Interviewer: What chemical problem does this site pose?

Designer: The target, bacterial S-adenosylmethionine decarboxylase proenzyme, presents a sheet where leucines and aromatic rings lie among histidines and charged groups. A binder must cover the greasy parts while accommodating the polar ones. Every structure and outcome here is computed, not measured.

Interviewer: The target sequence is: MNTVGTHCVLELYGCADHLLNDERFLREALRRAAVEARSTLLGEISHRFEPHGVTALALLAESHISIHTWPEHGYAAIDVFTCGAHTRPEAACRLLAQTLGARRSHLRRLPRGVAAPAGTFSAERHPEGVAVSAEETADASGEEPAECRVLNFERTSGSASTSLPGTSTSTA

The starting binder is: GPPLPPPRPLSADDKAKIEFAKELFREFVAEAKASRGPKDFVLARFESLSEALFSFRLALRSR

The two are predicted to dock like this:
């Protein structure tokens, strides 16, 4: 299978909310992620929404890295989209999860380009979320491709987050 | 942290990518801010932003 690029979609949970709302910090984190991915940074742009939340983009010769944050939920959605066998997009994902203090992360790796589409994703169709369990519940089994071994923290109790659905209990 | 590039000069294609990406980003933000829920707009549309950036890169290579 020959692919044009690798698209890593990374969701981070339980991040430090003050970091997720810090536009300057997030831009620096993306610049470091670009280096970690062995990519060439061409430029960057970001925006901070009212009352919270940042969207930031690092433009690469190899495509891009983006982050979108919801500090009120401790949640970030990240794209690391790089072309070329020399790039290390999963390393950038690991760096970002660590830098933002994510308590849990979920990585999907999508081959992009020509040969064999991993699914029938298109630019105009949203992924069919027929089962929210497709990616979220499969992680519990520990079955993952070697290239997609991104953090899978066990839940260590101690802090209650009210921003996540279904996390209002005090159980670990 | 480590010093950041940019070691090499930007090509004409690099400059075109940068200008396109910045314009696209500004339009995305403007649409989000004009929507009834900017955060909901971002959640629903950030993958489309990602695809548009990728598609422009392909168009440059076809020139």
């Amino acid at each position: 299978m020959n692919t044009v690029g690798t698209h890593c979609v990374l969701e981070l949970y339980g991040c430090a909310d003050h970091l997720l709302n810090d536009e300057r910090f997030l831009r620096e984190a993306l610049r470091r992620a670009a280096v970690e991915a062995r990519s060439t940074l061409l430029g960057e742009i970001s925006h901070r929404f009212e009352p919270h939340g940042v969207t930031a983009l690092a433009l690469l010769a190899e495509s891009h890295i983006s982050i979108h944050t919801w500090p009120e939920h401790g949640y970030a959605a990240i794209d690391v989209f790089t072309c070329g066998a020399h790039t290390r997009p999963e390393a950038a994902c690991r760096l970002l999860a660590q830098t933002l203090g994510a308590r849990r992360s979920h990585l999907r790796r999508l081959p992009r380009g020509v040969a064999a589409p991993a699914g029938t994703f298109s630019a105009e169709r949203h992924p069919e979320g027929v089962a929210v369990s497709a990616e979220e519940t499969a992680d519990a089994s520990g079955e993952e491709p070697a290239e997609c071994r991104v953090l899978n923290f066990e839940r260590t109790s101690g802090s209650a987050s009210t921003s996540l659905p279904g996390t209002s209990t005090s159980t670990a | 942290g480590p010093p950041l590039p940019p070691p090499r000069p930007l090509s004409a294609d690099d400059k075109a990518k940068i200008e396109f990406a910045k314009e696209l980003f500004r339009e995305f933000v403007a649409e989000a801010k004009a929507s009834r829920g900017p955060k909901d707009f971002v959640l629903a549309r950030f993958e489309s932003l990602s695809e548009a950036l990728f598609s422009f890169r392909l168009a440059l290579r076809s020139r």

Two binder helices lie against that sheet, and each variant is compared with the working design, the best so far. Does V42A make the binder less effective?

Designer: Yes, far less effective, as predicted. The binder's Val42, on the second helix, nestles against target Phe49, His68 and Trp70. Alanine loses all three, the binder shifts, and its Lys39 and Leu43 lose contacts too. Valine probably fills a hollow that a methyl group cannot.

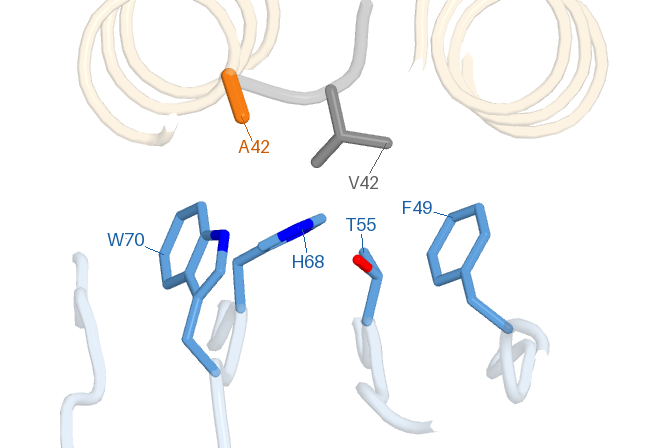
V42A beside target Phe49, His68 and Trp70, with the old side chain gray, the new one orange and target residues blue. Here and below, any dashes link polar atoms that lie close in one sampled model; the text follows the consensus of the predictions, so the two can differ.

Interviewer: Is the F46K version a better binder?

Designer: Yes, it is predicted to be better, and it becomes the working design. On the second helix, lysine keeps phenylalanine's contacts with target His68 and Ala77, while the binder shifts and its Lys39 gains a hydrogen bond to target His52. A positive charge may also suit the nearby target Asp79.

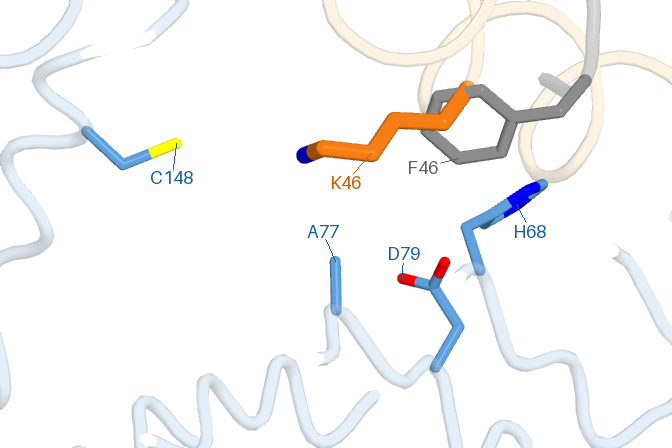
F46K with target His68, Ala77 and Asp79.

Interviewer: If K39E were made, would binding suffer?

Designer: Yes, predicted binding suffers. The binder's Lys39, early in the second helix, lies against target Trp70, hydrogen-bonds to His52 and forms a salt bridge with Glu72. Glutamate has only a backbone hydrogen bond to Trp70, and the binder shifts. An acid is probably unwelcome near that target glutamate.

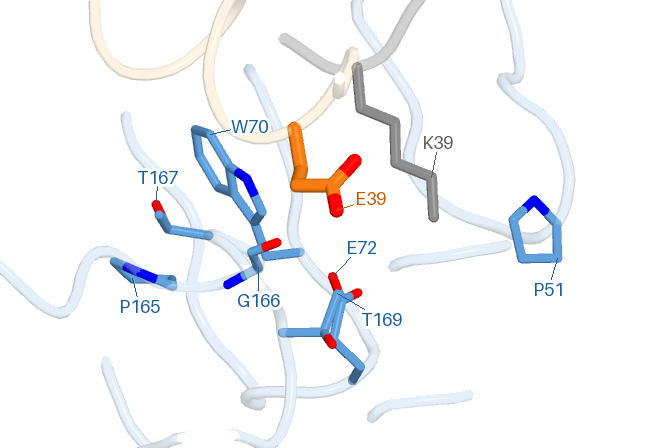
K39E with target Pro51, Trp70 and Glu72.

Interviewer: Might D40Y be expected to bind more poorly?

Designer: No, binding should be similar. Neither residue at this second-helix position holds a lasting target contact, so we keep aspartate.

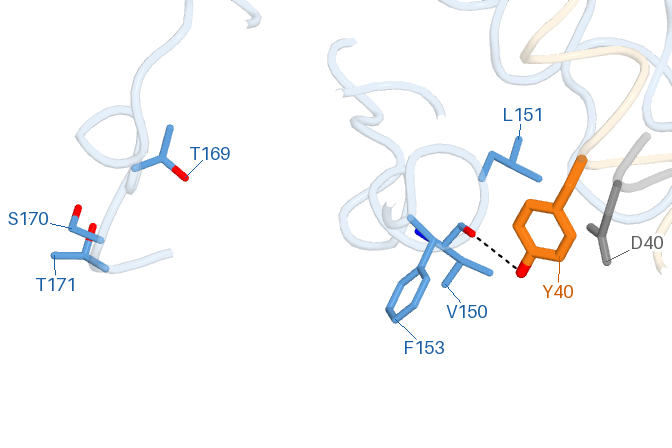
D40Y with target Val150, Leu151 and Phe153.

Interviewer: Is K17V+K39N+V42S a stronger binder?

Designer: No, it is predicted to be far weaker. On the first helix, Val17 gives up lysine's hydrogen bond to the backbone of target Ala61 and only grazes Leu59. The binder's Asn39 trades the salt bridge for a hydrogen bond to target Glu72, and its Ser42 leaves the aromatic cluster. That last loss echoes V42A, but no single edit can be blamed.

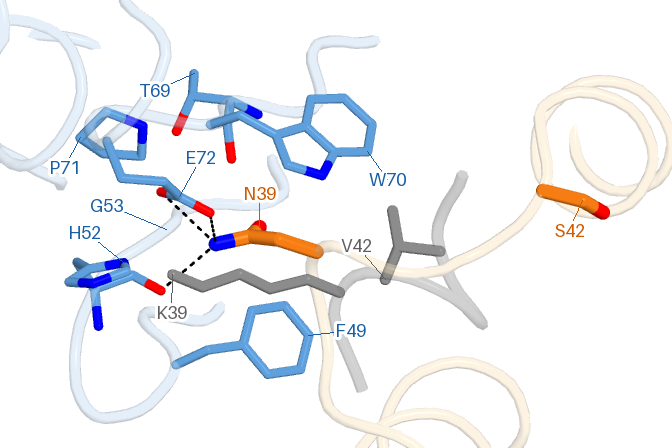
K39N+V42S with target Phe49, His52, Trp70 and Glu72.

Interviewer: Can F25I+L43P+E51M out-bind the working design?

Designer: No, it falls far short in the prediction, with no reliable placement on the target. The edits remove the binder's Phe25 ring from a broad stretch of sheet, its Leu43 from target Trp70, and its Glu51 salt bridge to target Arg112. Proline may also disrupt the second helix.

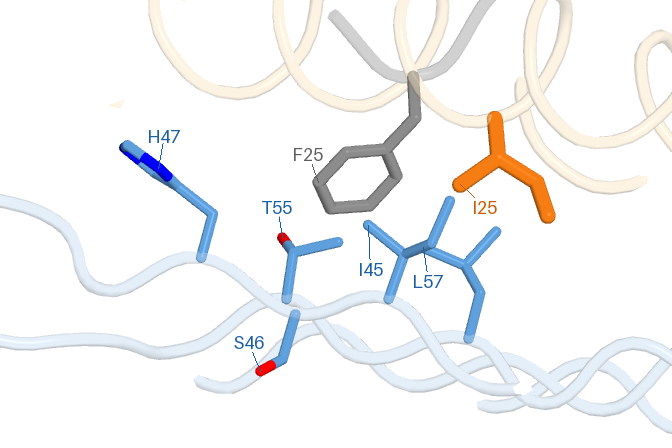
F25I with target Ile45, Ser46, His47, Thr55 and Leu57.

Interviewer: Does K39M make the binder less effective?

Designer: No, it is modelled as equally effective, and lysine stays. Methionine loses the polar links to target His52 and Glu72, but rests against Phe49, Gly53 and Trp70, with a backbone hydrogen bond to the tryptophan. Packing by a long, flexible chain apparently compensates for the charge.

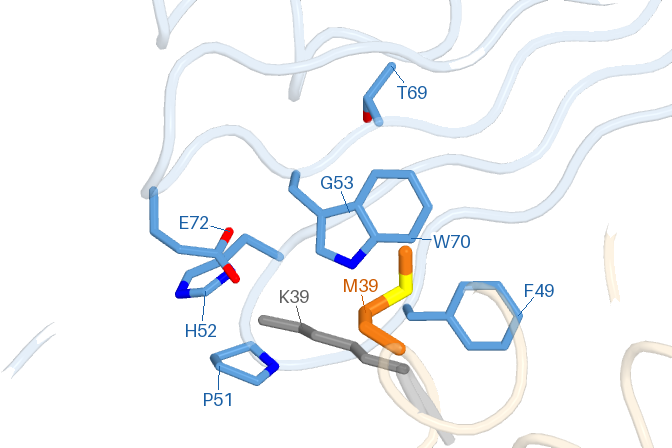
K39M with target Phe49, Gly53, Trp70 and Glu72.

Interviewer: Is the F25W version a better binder?

Designer: No, it is predicted to be poorer. The binder's Phe25, on the first helix, spans target Ile45, Ser46, His47, Thr55 and Leu57. Tryptophan loses His47 and Thr55, and binder Lys33 leaves target Phe49. The larger ring seems to sit less well.

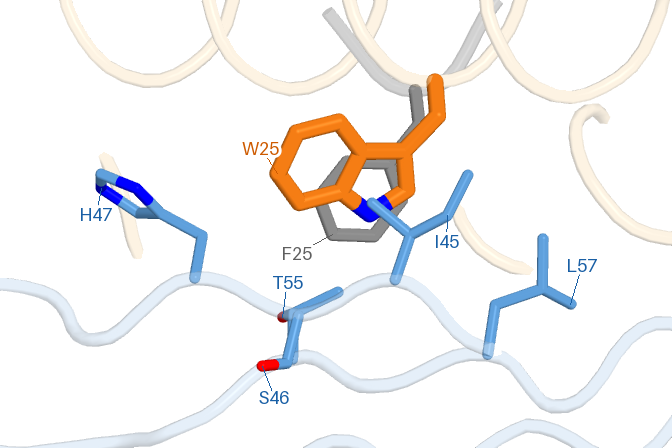
F25W with target Ile45, Ser46, His47, Thr55 and Leu57.

Interviewer: Would binding suffer with F28H?

Designer: Yes, in the model it would. The binder's Phe28, on the first helix, leans on target His68. Histidine loses that contact and the binder shifts, perhaps because this spot favors a nonpolar ring.

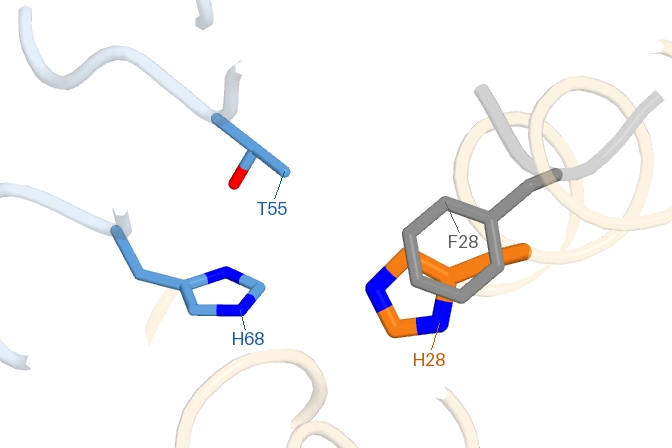
F28H with target Thr55 and His68.

Interviewer: Might K39V bind more poorly?

Designer: Yes, much poorer binding is expected. Valine still meets target Trp70, through packing and a backbone hydrogen bond, but loses His52 and Glu72 without methionine's extra contacts. This binder position seems to need reach, and a short, branched residue also suits helices poorly.

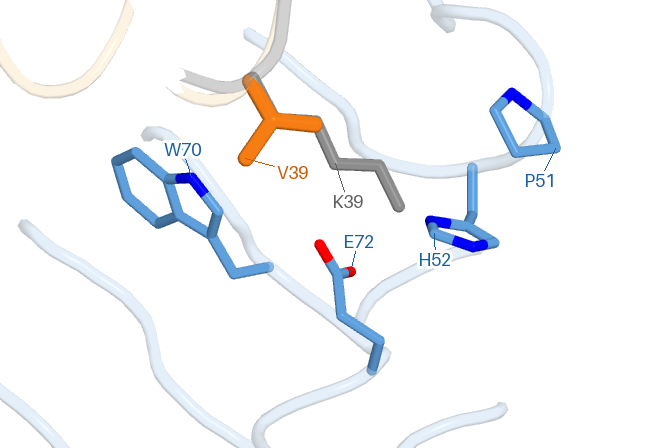
K39V with target His52, Trp70 and Glu72.

Interviewer: Is P38G+L43A+L49E stronger?

Designer: No, it is predicted to be far weaker, and it docks differently. On the second helix, Pro38 meets target Phe49, Leu43 meets target Trp70, and Leu49 brushes target His68. None of their replacements holds a contact. Losing so much nonpolar surface plausibly unseats the helix.

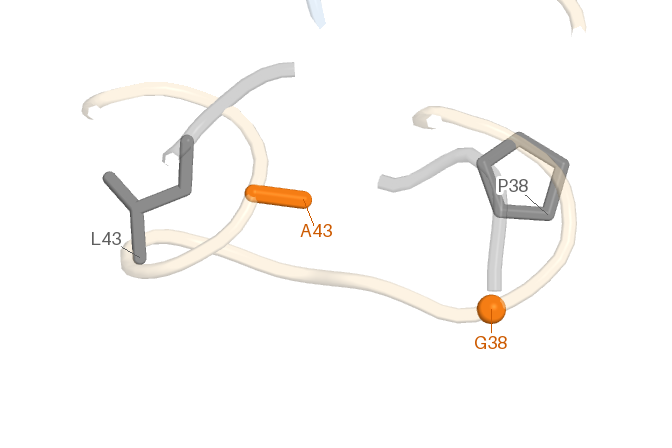
L43A+P38G, with the old binder laid onto the new pose and no target residue near enough to draw.

Interviewer: Can R8P+K17F+I18V out-bind the working design?

Designer: Yes, the prediction says it can, so all three edits are carried forward. Phe17 exchanges lysine's hydrogen bond for packing against target Leu59 and Ser63, while binder Arg61 now bonds to the backbone of target Ala61. Val18 keeps isoleucine's contacts with target Leu42 and Leu59, and Pro8, in the binder's loop, drops only glancing ones. Covering the leucine with a ring is a plausible gain, though no edit is isolated.

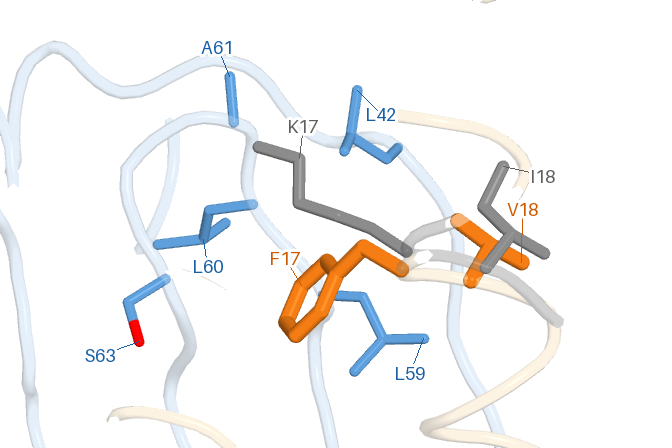
K17F+I18V with target Leu42, Leu59, Ala61 and Ser63.

Interviewer: Does F28Y make the binder less effective?

Designer: Yes, less effective by prediction. Tyrosine lies against target His68 just as phenylalanine does, so the contacts do not explain it. Like histidine, though, it brings polarity to this binder position.

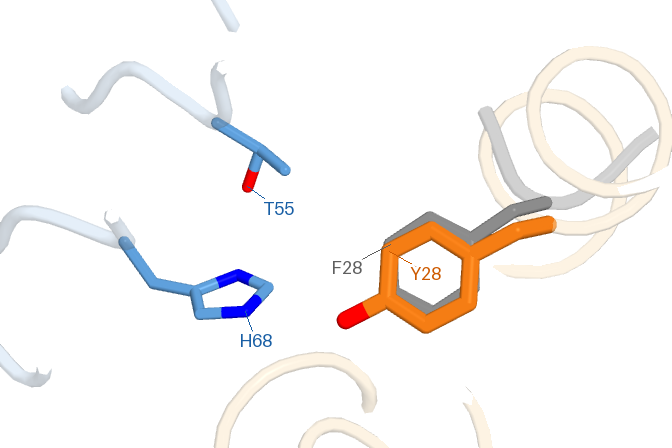
F28Y with target Thr55 and His68.

Interviewer: Is the P2I+L4F+P6V version better?

Designer: No, they are predicted to be on par, so nothing is kept. All three sit in the binder's opening loop, without lasting target contact before or after.

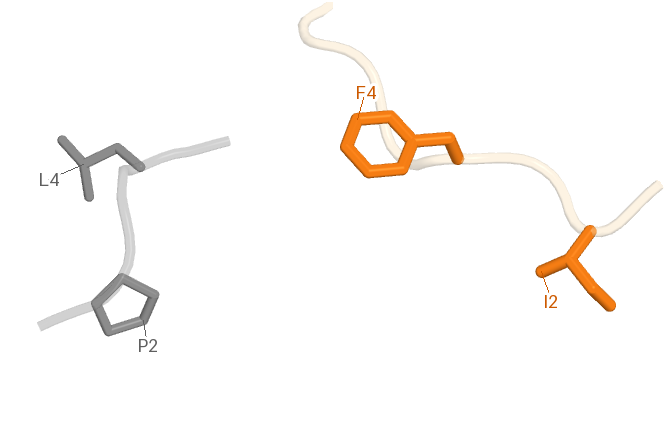
L4F+P2I, with the old binder laid onto the new pose and no target residue near enough to draw.

Interviewer: Would binding suffer with F28L+K46E+L53M?

Designer: Yes, predicted binding suffers badly. The binder's Leu28 loses target His68. Its Glu46 gains a hydrogen bond to target Ser66 but sits close to Asp79, where like charges probably repel. Its Met53 keeps leucine's contacts with target Leu57 and His64. The binder shifts, and three first-helix residues leave target Phe49, though the edits' separate effects are unknown.

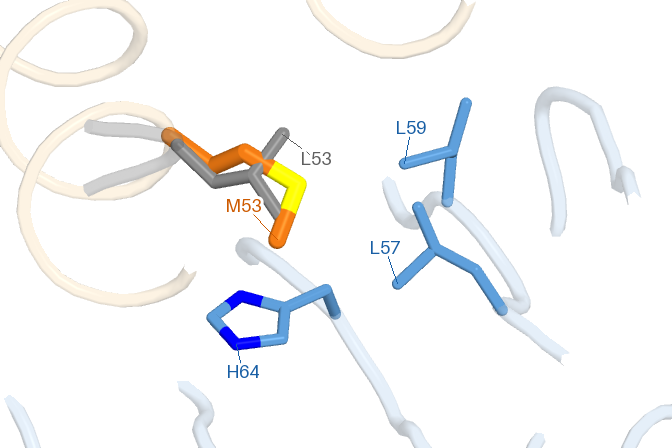
L53M with target Leu57, Leu59 and His64, the old binder laid onto the new pose.

Interviewer: Might P2I alone bind more poorly?

Designer: No, similar binding is expected, and proline stays. Neither loop residue engages the target. Binder Leu43 picks up target Phe153, with no evident benefit.

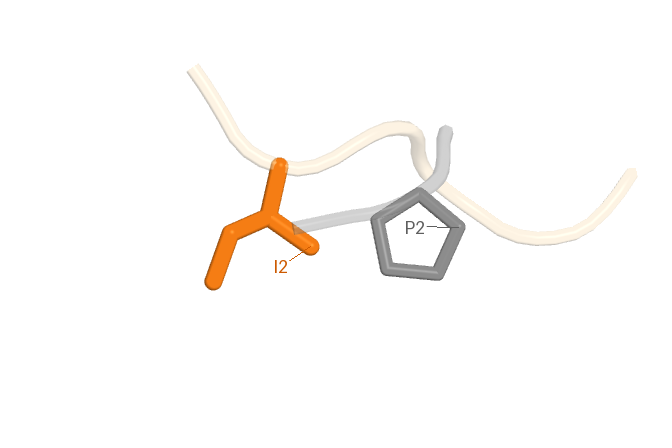
P2I, with the old binder laid onto the new pose and no target residue near enough to draw.

Interviewer: Is L10D+A21K+S50A stronger?

Designer: No, it is predicted to be far weaker, with no trustworthy docked structure. The binder's Leu10, in the loop, and Ala21, on the first helix, rest on target Leu42 and Leu59 respectively, where charges probably fit badly. Alanine also cannot make the hydrogen bonds that binder Ser50 forms with target His64 and Asp79. Any of these could contribute.

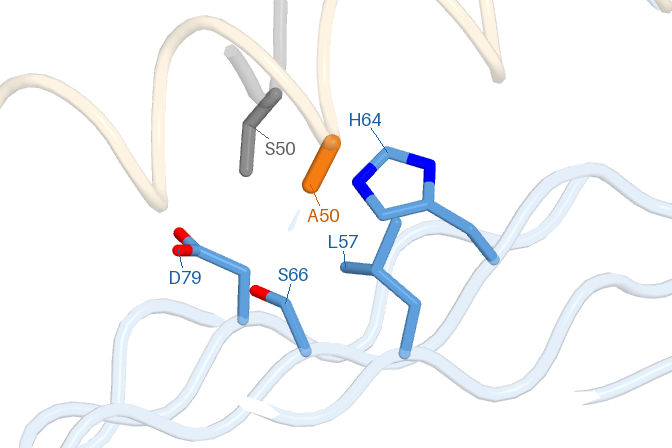
S50A with target His64, Ser66 and Asp79, the variant laid onto the earlier design's pose.

Interviewer: Can L4F alone out-bind the working design?

Designer: No, the prediction is a tie, and leucine stays. Neither side chain settles on the target from this loop position.

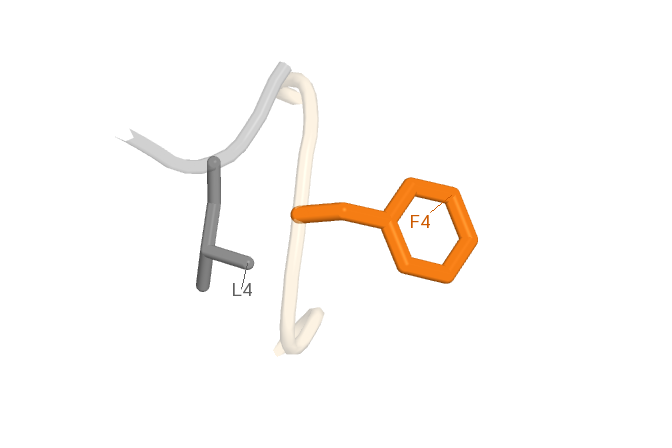
L4F, with the old binder laid onto the new pose and no target residue near enough to draw.

Interviewer: Does F17L+F25L+S62K make the binder less effective?

Designer: Yes, far less effective in the model. The binder's Leu17 only skims target Leu59, and its Leu25 keeps target Ile45 and Ser46 but loses His47, Thr55 and Leu57. Position 62, ending the second helix, holds no contact either way. The binder shifts, probably because two leucines cover less than two rings.

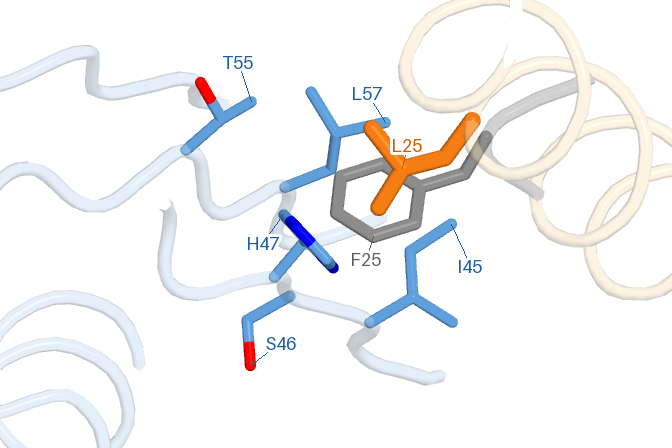
F25L with target Ile45, Ser46, His47, Thr55 and Leu57.

Interviewer: Which design comes out best?

Designer: The one carrying R8P+K17F+I18V+F46K, with a confidently modelled interface and far better predicted binding than the start.

Its sequence is: GPPLPPPPPLSADDKAFVEFAKELFREFVAEAKASRGPKDFVLARKESLSEALFSFRLALRSR

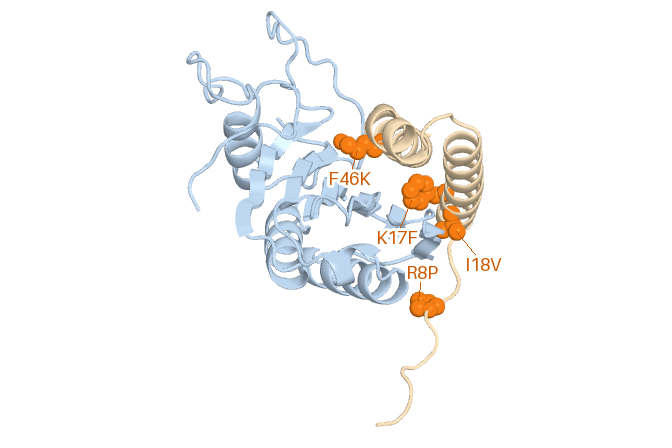
The final complex, with the target pale blue, the binder pale orange and side chains that differ from the start as orange spheres.

Interviewer: What does this target want from a binder?

Designer: On the first helix, the predictions favor phenylalanine at 25, across the sheet, and at 28, against target His68. On the second, they favor valine at 42 among the target's aromatic rings, lysine at 46 near target Asp79, and a long side chain at 39, either lysine or methionine. Combined edits lend more tentative support to binder Phe17 and nonpolar neighbors over the target's leucines, Leu43 against target Trp70, and polar partners at 50 and 51.

They disfavor shrinking binder positions 39 or 42, resizing the ring at 25, adding polarity at 28, and placing acids near target Glu72 or, less certainly, Asp79. Greasier side chains at the binder's loose tip bring no predicted gain.